Ranking antibody variants against a DUF4345 domain-containing protein

The target, a DUF4345 domain-containing protein from Actinomycetes: MTSNERALVATLAALGALPVASGLRGIMAGPSAVPGGSTANASVDSEYRFVNTFWLAAGMGLWWSLLAPAERATTTRSVLALAGAGGVPRLLSWRSTGRPHPVFQAATVLELVGMPATLAWHNSVFPVGGRRLRSR

The starting antibody Fv, with its heavy and light variable domains: VH: EVQLVESGGGLVQPGGSLRLSCAASGFTFSVYNMNWVRQAPGKGLEWVGQIESKYNSYTTHYAESVKGRFTISRDDSKNSLYLQMNSLKTEDTAVYYCARVHYTDGSLEYWGQGTTVTVSS VL: DIVMTQTPLSLSVTPGQPASISCKSSQSLLDSDGDNGLNWVLQKPGQSPQRLIYEASNRASGVPDRFSGSGSGTDFTLKISRVEAEDVGVYYCMQYYGDPTFGQGTKLEIK

Predicted complex (target, then binder):
């Protein structure tokens, strides 16, 4: 692997730690462990833990995709795209309920700016469909 | 272990047809572009054509010497690459190799053992 | 079509001595990423071709470090620092900048 490929894979592996760690925390401890958070009613607690199951799976899916980064490039891009899209609901919450804890402000920036930048970087290194003949 | 095994070669008369197969194993066949390359007896290597992966809609490319006569296809469910050769000429006599295109650099990374096609009266 | 011209077409080398093979293309093989679409391939007697060098200068996995590739644009060189008996065969350059084309081949023999 080239140095750029290694840097990208290392960055993606580190990024995967976020959904794995926060997904697991959300499942095990519920919404009361959220920075700036408080005890939620039973319905919200139940829903929060359920949703974090998918977040955990996204992080694990990202790591799985890195075991064969060229062959599993579509999985990598799908996870990054979903994470980036998640920034939009964060803006809706910010508009509706005010400024969240700084952790979630940073998450919003990472998702809306960082994920598109990482997708562009990933496409330059591991294009879906692989290297094509130029004379096409 | 990456393996490519060609089969289907044989003796055929000019004007005849023959279908070559390449069985792939040890890798995710569906994501790789695949090539056919041939070598006439005592001669050098000649590119025949390429079929792209499903992600590029199985687009095919052919050398001018075979365009209109040869058709490359693949069946990803069988991990198999095919070369249908029609209107065969004596100059098509060669060993035919399948080769896997490296995903990121585009070079021919792995080659099969080859299958021999002889076009003779 | 991009024409690939190899020189020499035949090379006889005393074991332990260096060998050098030139490959020239009819147009530049340098892409917008700064990579050259040039592959060196060895066909040993009675065997199928095998990849030696990709992107002009990178050794494929399992290729001894006595093999090195250099060059950019239109002029490329494969060097073997010390030829061994197992190195006999025909060496081809191949461009994959466009639809692949091969050089004529260089037969390497032991003197």
């Amino acid at each position: 692997m080239t140095s750029n490929e290694r840097a990208l894979v290392a960055t993606l592996a580190a990024l995967g730690a976020l959904p794995v760690a926060s997904g697991l925390r959300g499942i095990m401890a519920g919404p009361s462990a959220v920075p700036g958070g408080s005890t939620a009613n039973a319905s919200v607690d139940s829903e929060y833990r359920f949703v974090n199951t998918f977040w955990l799976a996204a992080g694990m899916g990202l790591w799985w995709s890195l075991l064969a980064p060229a062959e599993r490039a579509t999985t990598t891009r799908s996870v990054l795209a979903l994470a980036g899209a998640g920034g939009v609901p964060r803006l809706l919450s910010w508009r509706s309920t005010g400024r969240p804890h700084p952790v979630f402000q940073a998450a919003t920036v990472l998702e809306l700016v960082g994920m598109p930048a990482t997708l562009a970087w990933h496409n330059s290194v591991f294009p879906v469909g692989g290297r094509r003949l130029r004379s096409r | 272990e990456v393996q490519l095994v060609e089969s289907g070669g044989g003796l055929v008369q000019p004007g005849g047809s023959l279908r070559l197969s390449c069985a792939a194993s040890g890798f995710t066949f569906s994501v790789y572009n695949m090539n056919w390359v041939r070598q006439a007896p005592g001669k050098g290597l000649e590119w025949v054509g390429q079929i792209e992966s499903k992600y590029n809609s199985y687009t095919t490319h052919y050398a001018e010497s075979v365009k209109g006569r040869f058709t490359i296809s693949r069946d990803d469910s069988k991990n198999s690459l095919y070369l249908q050769m029609n209107s065969l000429k004596t100059e098509d006599t060669a060993v035919y190799y399948c080769a896997r295109v490296h995903y990121t650099d585009g070079s021919l990374e792995y080659w099969g053992q080859g299958t021999t096609v002889t076009v003779s009266s | 079509d991009i024409v690939m011209t190899q020189t020499p077409l035949s090379l006889s080398v005393t074991p332990g001595q260096p060998a050098s093979i030139s490959c020239k293309s009819s147009q530049s093989l340098l892409d917008s990423d700064g990579d050259n679409g040039l592959n060196w391939v060895l066909q040993k007697p009675g065997q199928s071709p095998q990849r030696l060098i990709y992107e002009a200068s990178n050794r494929a996995s399992g290729v001894p470090d006595r093999f090195s590739g250099s060059g950019s644009g239109t002029d490329f060189t494969l060097k073997i620092s010390r030829v061994e008996a197992e190195d006999v065969g025909v060496y081809y350059c191949m461009q994959y900048y466009g639809d692949p084309t091969f050089g004529q081949g260089t037969k390497l023999e032991i003197k």

The site had two main parts: a helical patch around target Glu71, and the C-terminal loop from Phe126 to Arg136, which combines two glycines, a leucine and several arginines. Antibody residues are labelled heavy or light and numbered sequentially along each chain, and residues with no chain label belong to the target.

In the starting model, heavy Thr28, Val31 and Tyr32 of CDR-H1 gathered around the target's Glu71. CDR-H2 and CDR-H3 made hydrogen bonds to the backbone of the loop. Heavy Glu52 formed a salt bridge with Arg132, light Asp31 formed one with Arg131, and light Tyr97 lay against Arg134.

None of these antibodies was made or assayed, so every structure and binding effect is a prediction. Each step was compared with the parent sequence, the best design up to that point.

Step 1. Heavy Thr104→His and heavy Gly106→Arg were made together in CDR-H3, where the threonine rested on Phe126 and the glycine grazed Arg131. The pair was expected to hurt binding badly and was dropped. The variant could not be placed reliably on the target. A long, positive side chain beside Arg131 may have caused crowding and repulsion, although the two mutations were not tested separately.

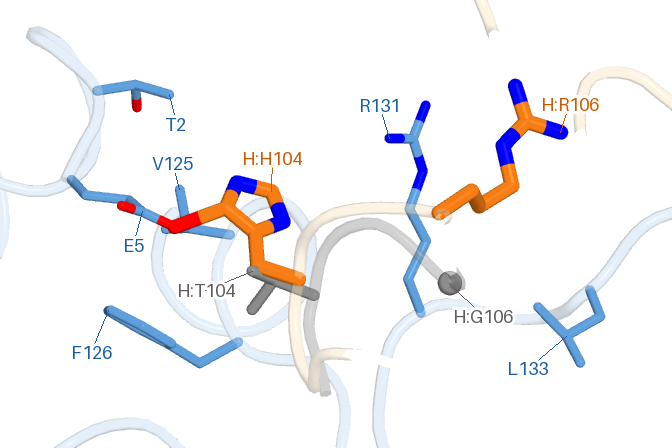
Heavy Thr104→His and heavy Gly106→Arg, with old side chains in gray, new ones in orange, and target Thr2, Glu5, Val125, Phe126, Arg131 and Leu133 in blue. Throughout, dashed lines are the polar contacts of just the one model drawn; the text goes by what most predictions agree on, which may be fewer bonds.

Step 2. Heavy Tyr103→Asp replaced a CDR-H3 residue that lay against Ala70, Gly129 and Gly130 and hydrogen-bonded to the backbone of Pro127, Gly129 and Arg131. This variant was expected to be a much weaker binder, so the parent sequence stayed. No dependable model of the complex emerged. Aspartate might seem suited to an arginine-rich loop, but it probably lacked the reach and the broad, flat surface that let tyrosine cover a glycine stretch.

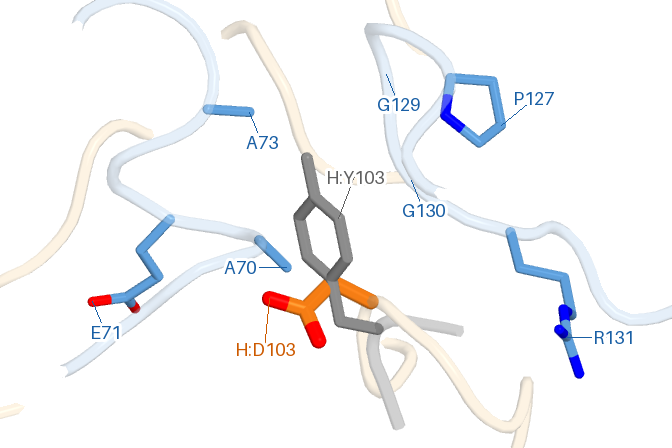
Heavy Tyr103→Asp with target Ala70, Glu71, Ala73, Pro127, Gly129, Gly130 and Arg131.

Step 3. In CDR-H2, heavy Asn56→Asp altered a side chain that hydrogen-bonded to the Gly129 backbone and leaned on Arg132. The mutation was expected to hurt severely and was not kept. Its binding geometry was uncertain. The two residues are nearly the same shape, but asparagine can donate a hydrogen bond and charged aspartate cannot. Losing a donor beside a backbone carbonyl may have outweighed any attraction to Arg132.

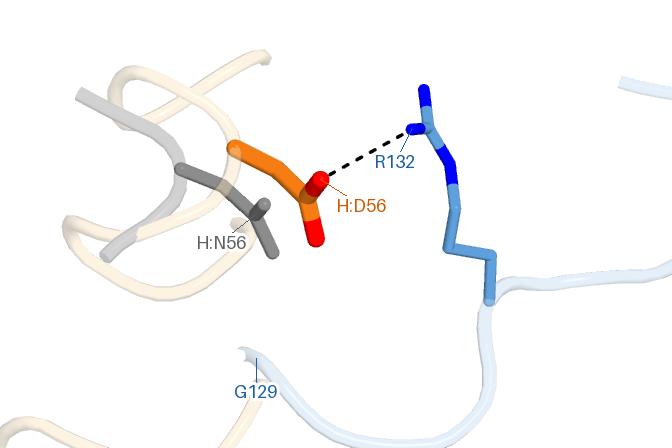
Heavy Asn56→Asp beside target Gly129 and Arg132.

Step 4. Heavy Thr104→Tyr and heavy Asp105→Tyr changed adjacent CDR-H3 residues, the first in contact with Phe126 and the second just reaching Arg131. A far weaker binder was expected, and both mutations were discarded. No trustworthy contacts could be read from the model. Two large rings may have been too much for this part of the loop, and removing a negative charge near Arg131 could also have contributed.

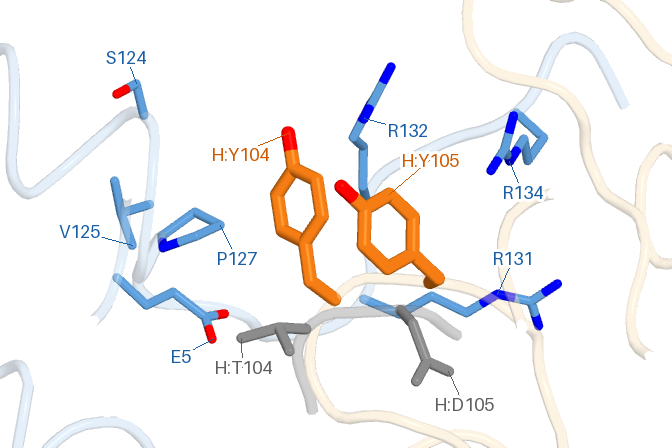
Heavy Thr104→Tyr and heavy Asp105→Tyr with target Glu5, Ser124, Val125, Pro127, Arg131, Arg132 and Arg134.

Step 5. Heavy Gly106→Trp put the largest side chain at the CDR-H3 position that had only brushed Arg131. It was expected to hurt greatly, leaving the parent sequence in place. The antibody no longer settled into a well-defined position on the target. The indole probably did not fit, or it forced CDR-H3 out of the shape that presented heavy Tyr103.

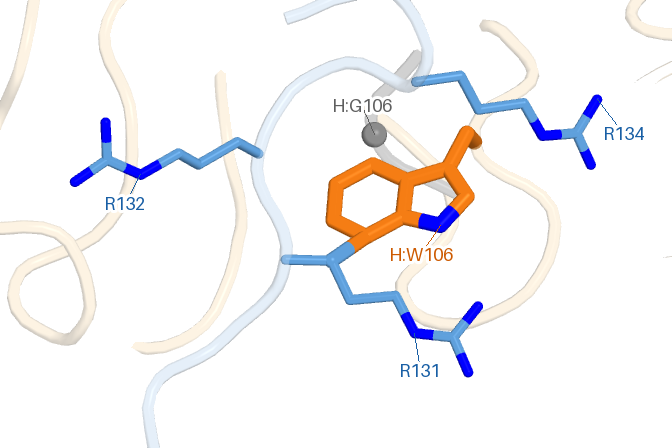
Heavy Gly106→Trp near target Arg131, Arg132 and Arg134.

Step 6. Light Gly98→Arg added a side chain in CDR-L3, where the glycine had made glancing contact with Leu133 and Ser135. The variant was expected to be a stronger binder and became the parent sequence. The new arginine lay against Arg136, while heavy His61 lost its packing with that residue. The backbone of light Tyr97 also exchanged its hydrogen bond to the Arg134 backbone for another with the same arginine. Arginines can stack despite their like charges, so added surface contact may have helped, as may the neighbouring rearrangements.

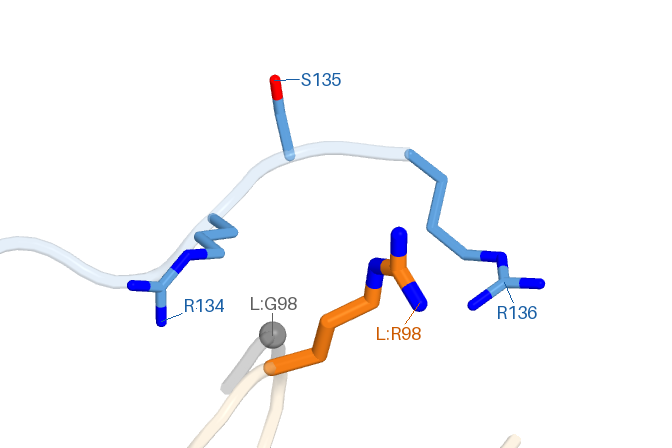
Light Gly98→Arg with target Arg134, Ser135 and Arg136.

Step 7. Heavy Tyr55→Ala in CDR-H2 was combined with light Asp99→Asn in CDR-L3. The tyrosine had covered Thr74, Val128 and Gly129, whereas the aspartate had scarcely met Leu133. Together they were expected to help, and both were carried forward. The alanine kept only faint contact with Val128 and Gly129, and the asparagine remained at the edge of Leu133. Heavy Ser53 gained a hydrogen bond to the Gly129 backbone and heavy Tyr103 gained one to the Gly130 backbone, while light Arg98 stopped packing against Arg136. Removing the ring may have let the target loop seat better, but neither mutation could be credited alone.

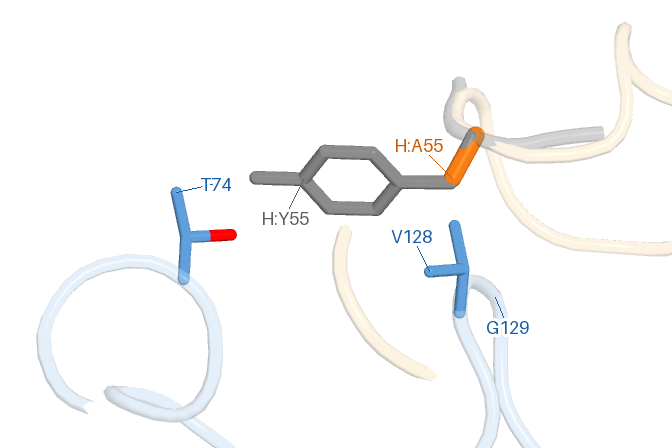
Heavy Tyr55→Ala beside target Thr74, Val128 and Gly129.

Step 8. Heavy Tyr32→Lys in CDR-H1 came with heavy Ser53→His in CDR-H2. The tyrosine had pressed against Glu71 and hydrogen-bonded to it, and the serine had bonded to the Gly129 backbone. The result was expected to be a much weaker binder and was set aside. Its placement on the target was unreliable. Lysine offered an opposite charge to Glu71 but may not have replaced the ring's packing, and histidine may have crowded Gly129. Either could account for the loss.

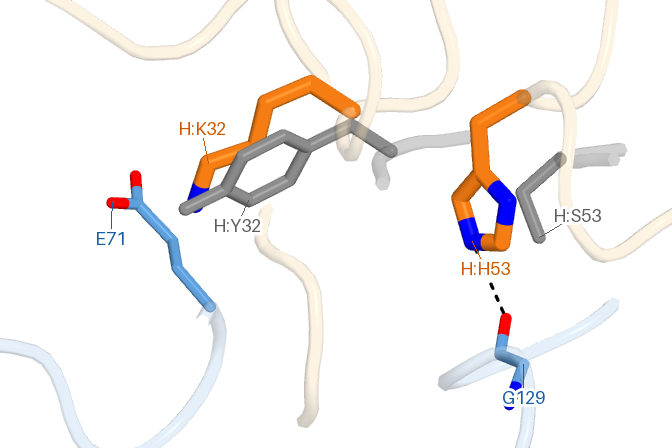
Heavy Tyr32→Lys and heavy Ser53→His with target Glu71 and Gly129.

Step 9. Heavy His102→Ser shortened a CDR-H3 residue that had no consistent contact with the target. The mutation was expected to help and joined the parent sequence. The serine only grazed Arg131, and heavy Tyr103 lost its hydrogen bond to Gly130, so the contacts did not explain the gain. One possibility is that a smaller residue eased the conformation of CDR-H3.

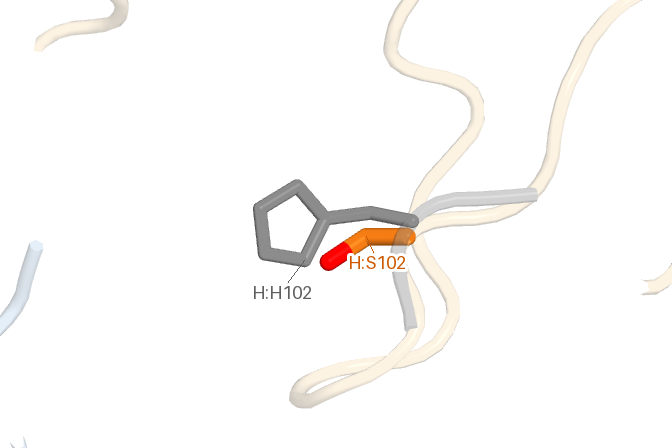
Heavy His102→Ser, with no target residue near enough to be drawn.

Step 10. Heavy Asn33→His in CDR-H1 was paired with heavy Thr59→Ser in CDR-H2. The asparagine had hydrogen-bonded to the Arg131 backbone, and the threonine had lightly touched Arg132. Binding was expected to stay about the same, and the pair was not adopted. The histidine bonded to the backbone of Gly129, Gly130 and Arg131 and rested on Gly130, while the serine still only skimmed Arg132. However, heavy Asn56 lost its bond to Gly129, heavy Glu52 its packing with Arg132, and heavy His61 its packing with Leu133. The gains and losses appeared to cancel.

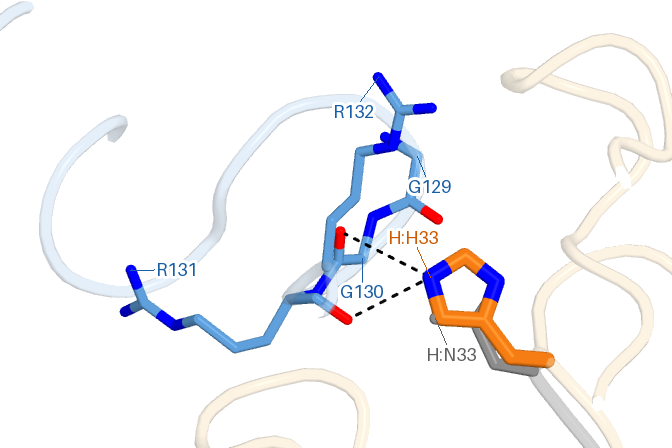
Heavy Asn33→His with target Gly129, Gly130, Arg131 and Arg132.

Step 11. Light Asp31→Asn removed a charge from CDR-L1. Although this aspartate had paired with Arg131 in the starting model, in the parent sequence it made only marginal contact with Arg134. The mutation was expected neither to help nor to hurt appreciably and was left out. The asparagine settled against Arg134, suggesting that a neutral amide served about as well as an acid in this background.

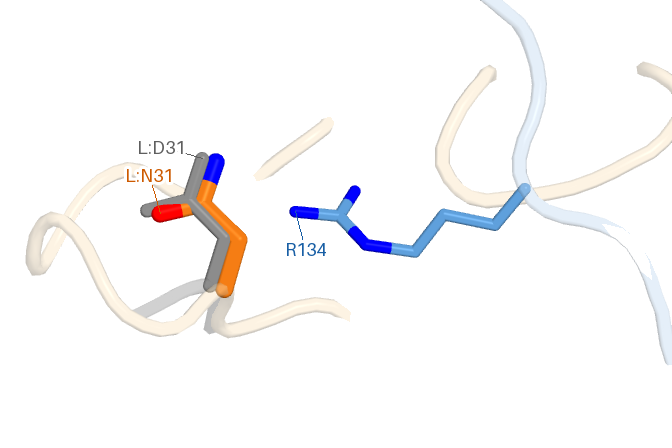
Light Asp31→Asn beside target Arg134.

Step 12. Heavy Asn33→Tyr and heavy Ala55→Ile enlarged two residues facing the target loop. The asparagine had bonded to the Arg131 backbone, and the alanine had just reached Val128 and Gly129. The combination was expected to hurt substantially and was dropped. No clear binding arrangement was found. Crowding around the target's glycines was a plausible cause, but shape probably mattered as well as size, since heavy position 33 had accepted histidine and heavy position 55 had once held tyrosine. The long phenol, the branched isoleucine or both could have been responsible.

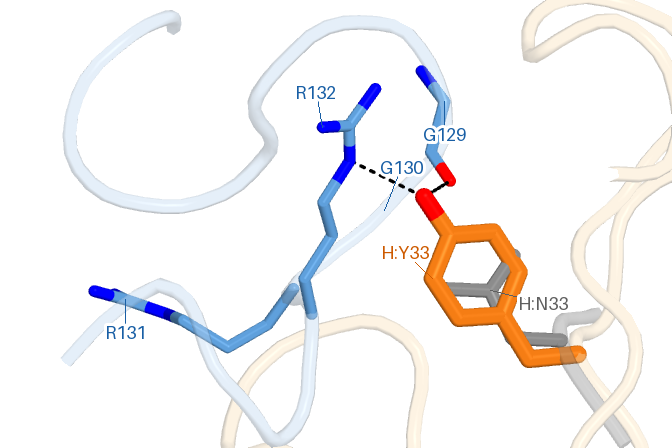
Heavy Asn33→Tyr with target Gly129, Gly130, Arg131 and Arg132.

Step 13. Heavy Gly106→Ala added a methyl group to the CDR-H3 glycine at the fringe of Arg131. The variant was expected to bind about as well as the parent sequence, which was retained. The alanine made fuller contact with Arg131, while heavy His61 lost its packing against Leu133. Taken with step 5, this suggested that the position needed a small residue, though not necessarily glycine.

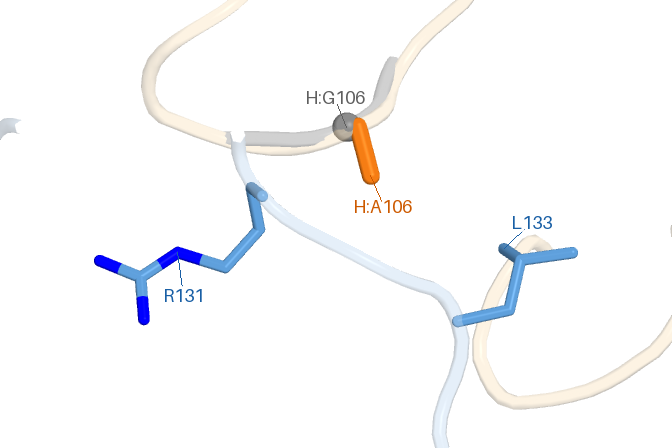
Heavy Gly106→Ala near target Arg131 and Leu133.

Step 14. Light Ser32→Glu placed an acid at a CDR-L1 position with no lasting target contact. Little change in binding was expected, and the mutation was not carried forward. The glutamate did form a salt bridge with Arg134. The attraction may have been offset by the cost of shedding water and ordering two flexible side chains.

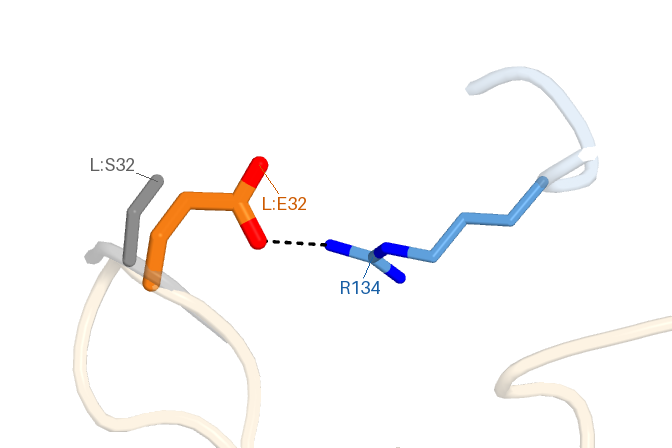
Light Ser32→Glu beside target Arg134.

The best design overall was the parent sequence from step 9, which carried heavy Tyr55→Ala, heavy His102→Ser, light Gly98→Arg and light Asp99→Asn. It was expected to be a far stronger binder than the starting antibody, and its interface was modelled with confidence.

Its sequence: VH: EVQLVESGGGLVQPGGSLRLSCAASGFTFSVYNMNWVRQAPGKGLEWVGQIESKANSYTTHYAESVKGRFTISRDDSKNSLYLQMNSLKTEDTAVYYCARVSYTDGSLEYWGQGTTVTVSS VL: DIVMTQTPLSLSVTPGQPASISCKSSQSLLDSDGDNGLNWVLQKPGQSPQRLIYEASNRASGVPDRFSGSGSGTDFTLKISRVEAEDVGVYYCMQYYRNPTFGQGTKLEIK

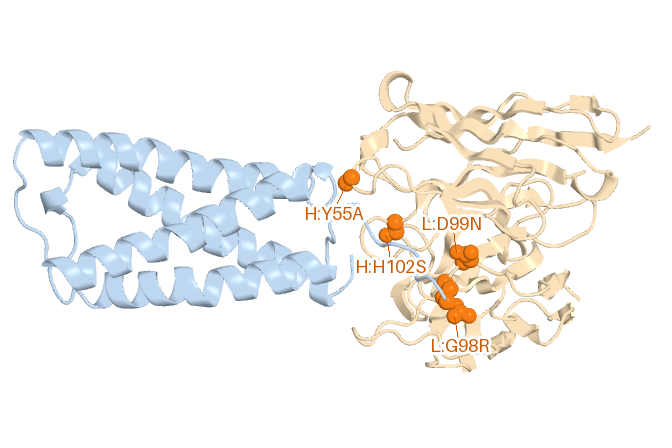
The whole final complex, with the target in pale blue, the antibody in pale orange and the side chains that differ from the start as orange spheres.

Against this target, the predictions favored close recognition of the loop backbone from Pro127 to Arg131. Heavy Tyr103 supplied an aromatic surface and hydrogen bonds, supported by compact polar side chains at heavy Asn33, Ser53 and Asn56. Single mutations gave the clearest evidence for keeping tyrosine at heavy 103 and a neutral amide at heavy 56. Around this core, heavy Thr28, Val31 and Tyr32 held the target's Glu71, heavy Thr104 met Val125 and Phe126, heavy Glu52 paired with Arg132, and light Tyr97 lay against Arg134. Target Leu133 sat among heavy Trp47, Gln50 and His61 and light Pro100.

The predictions also favored serine at heavy 102, glycine or alanine at heavy 106, and alanine at heavy 55 together with asparagine at light 99. Arginine was preferred to glycine at light 98, although it ended up near the like charge of Arg136 without packing against it. They disfavored bulky replacements across heavy 104 to 106, as well as the paired mutations that put lysine and histidine at heavy 32 and 53, or tyrosine and isoleucine at heavy 33 and 55. Despite the target's many arginines, added acids brought no predicted gain: glutamate at the edge of the interface made little difference, and aspartate in place of either backbone-binding residue tested was expected to hurt badly.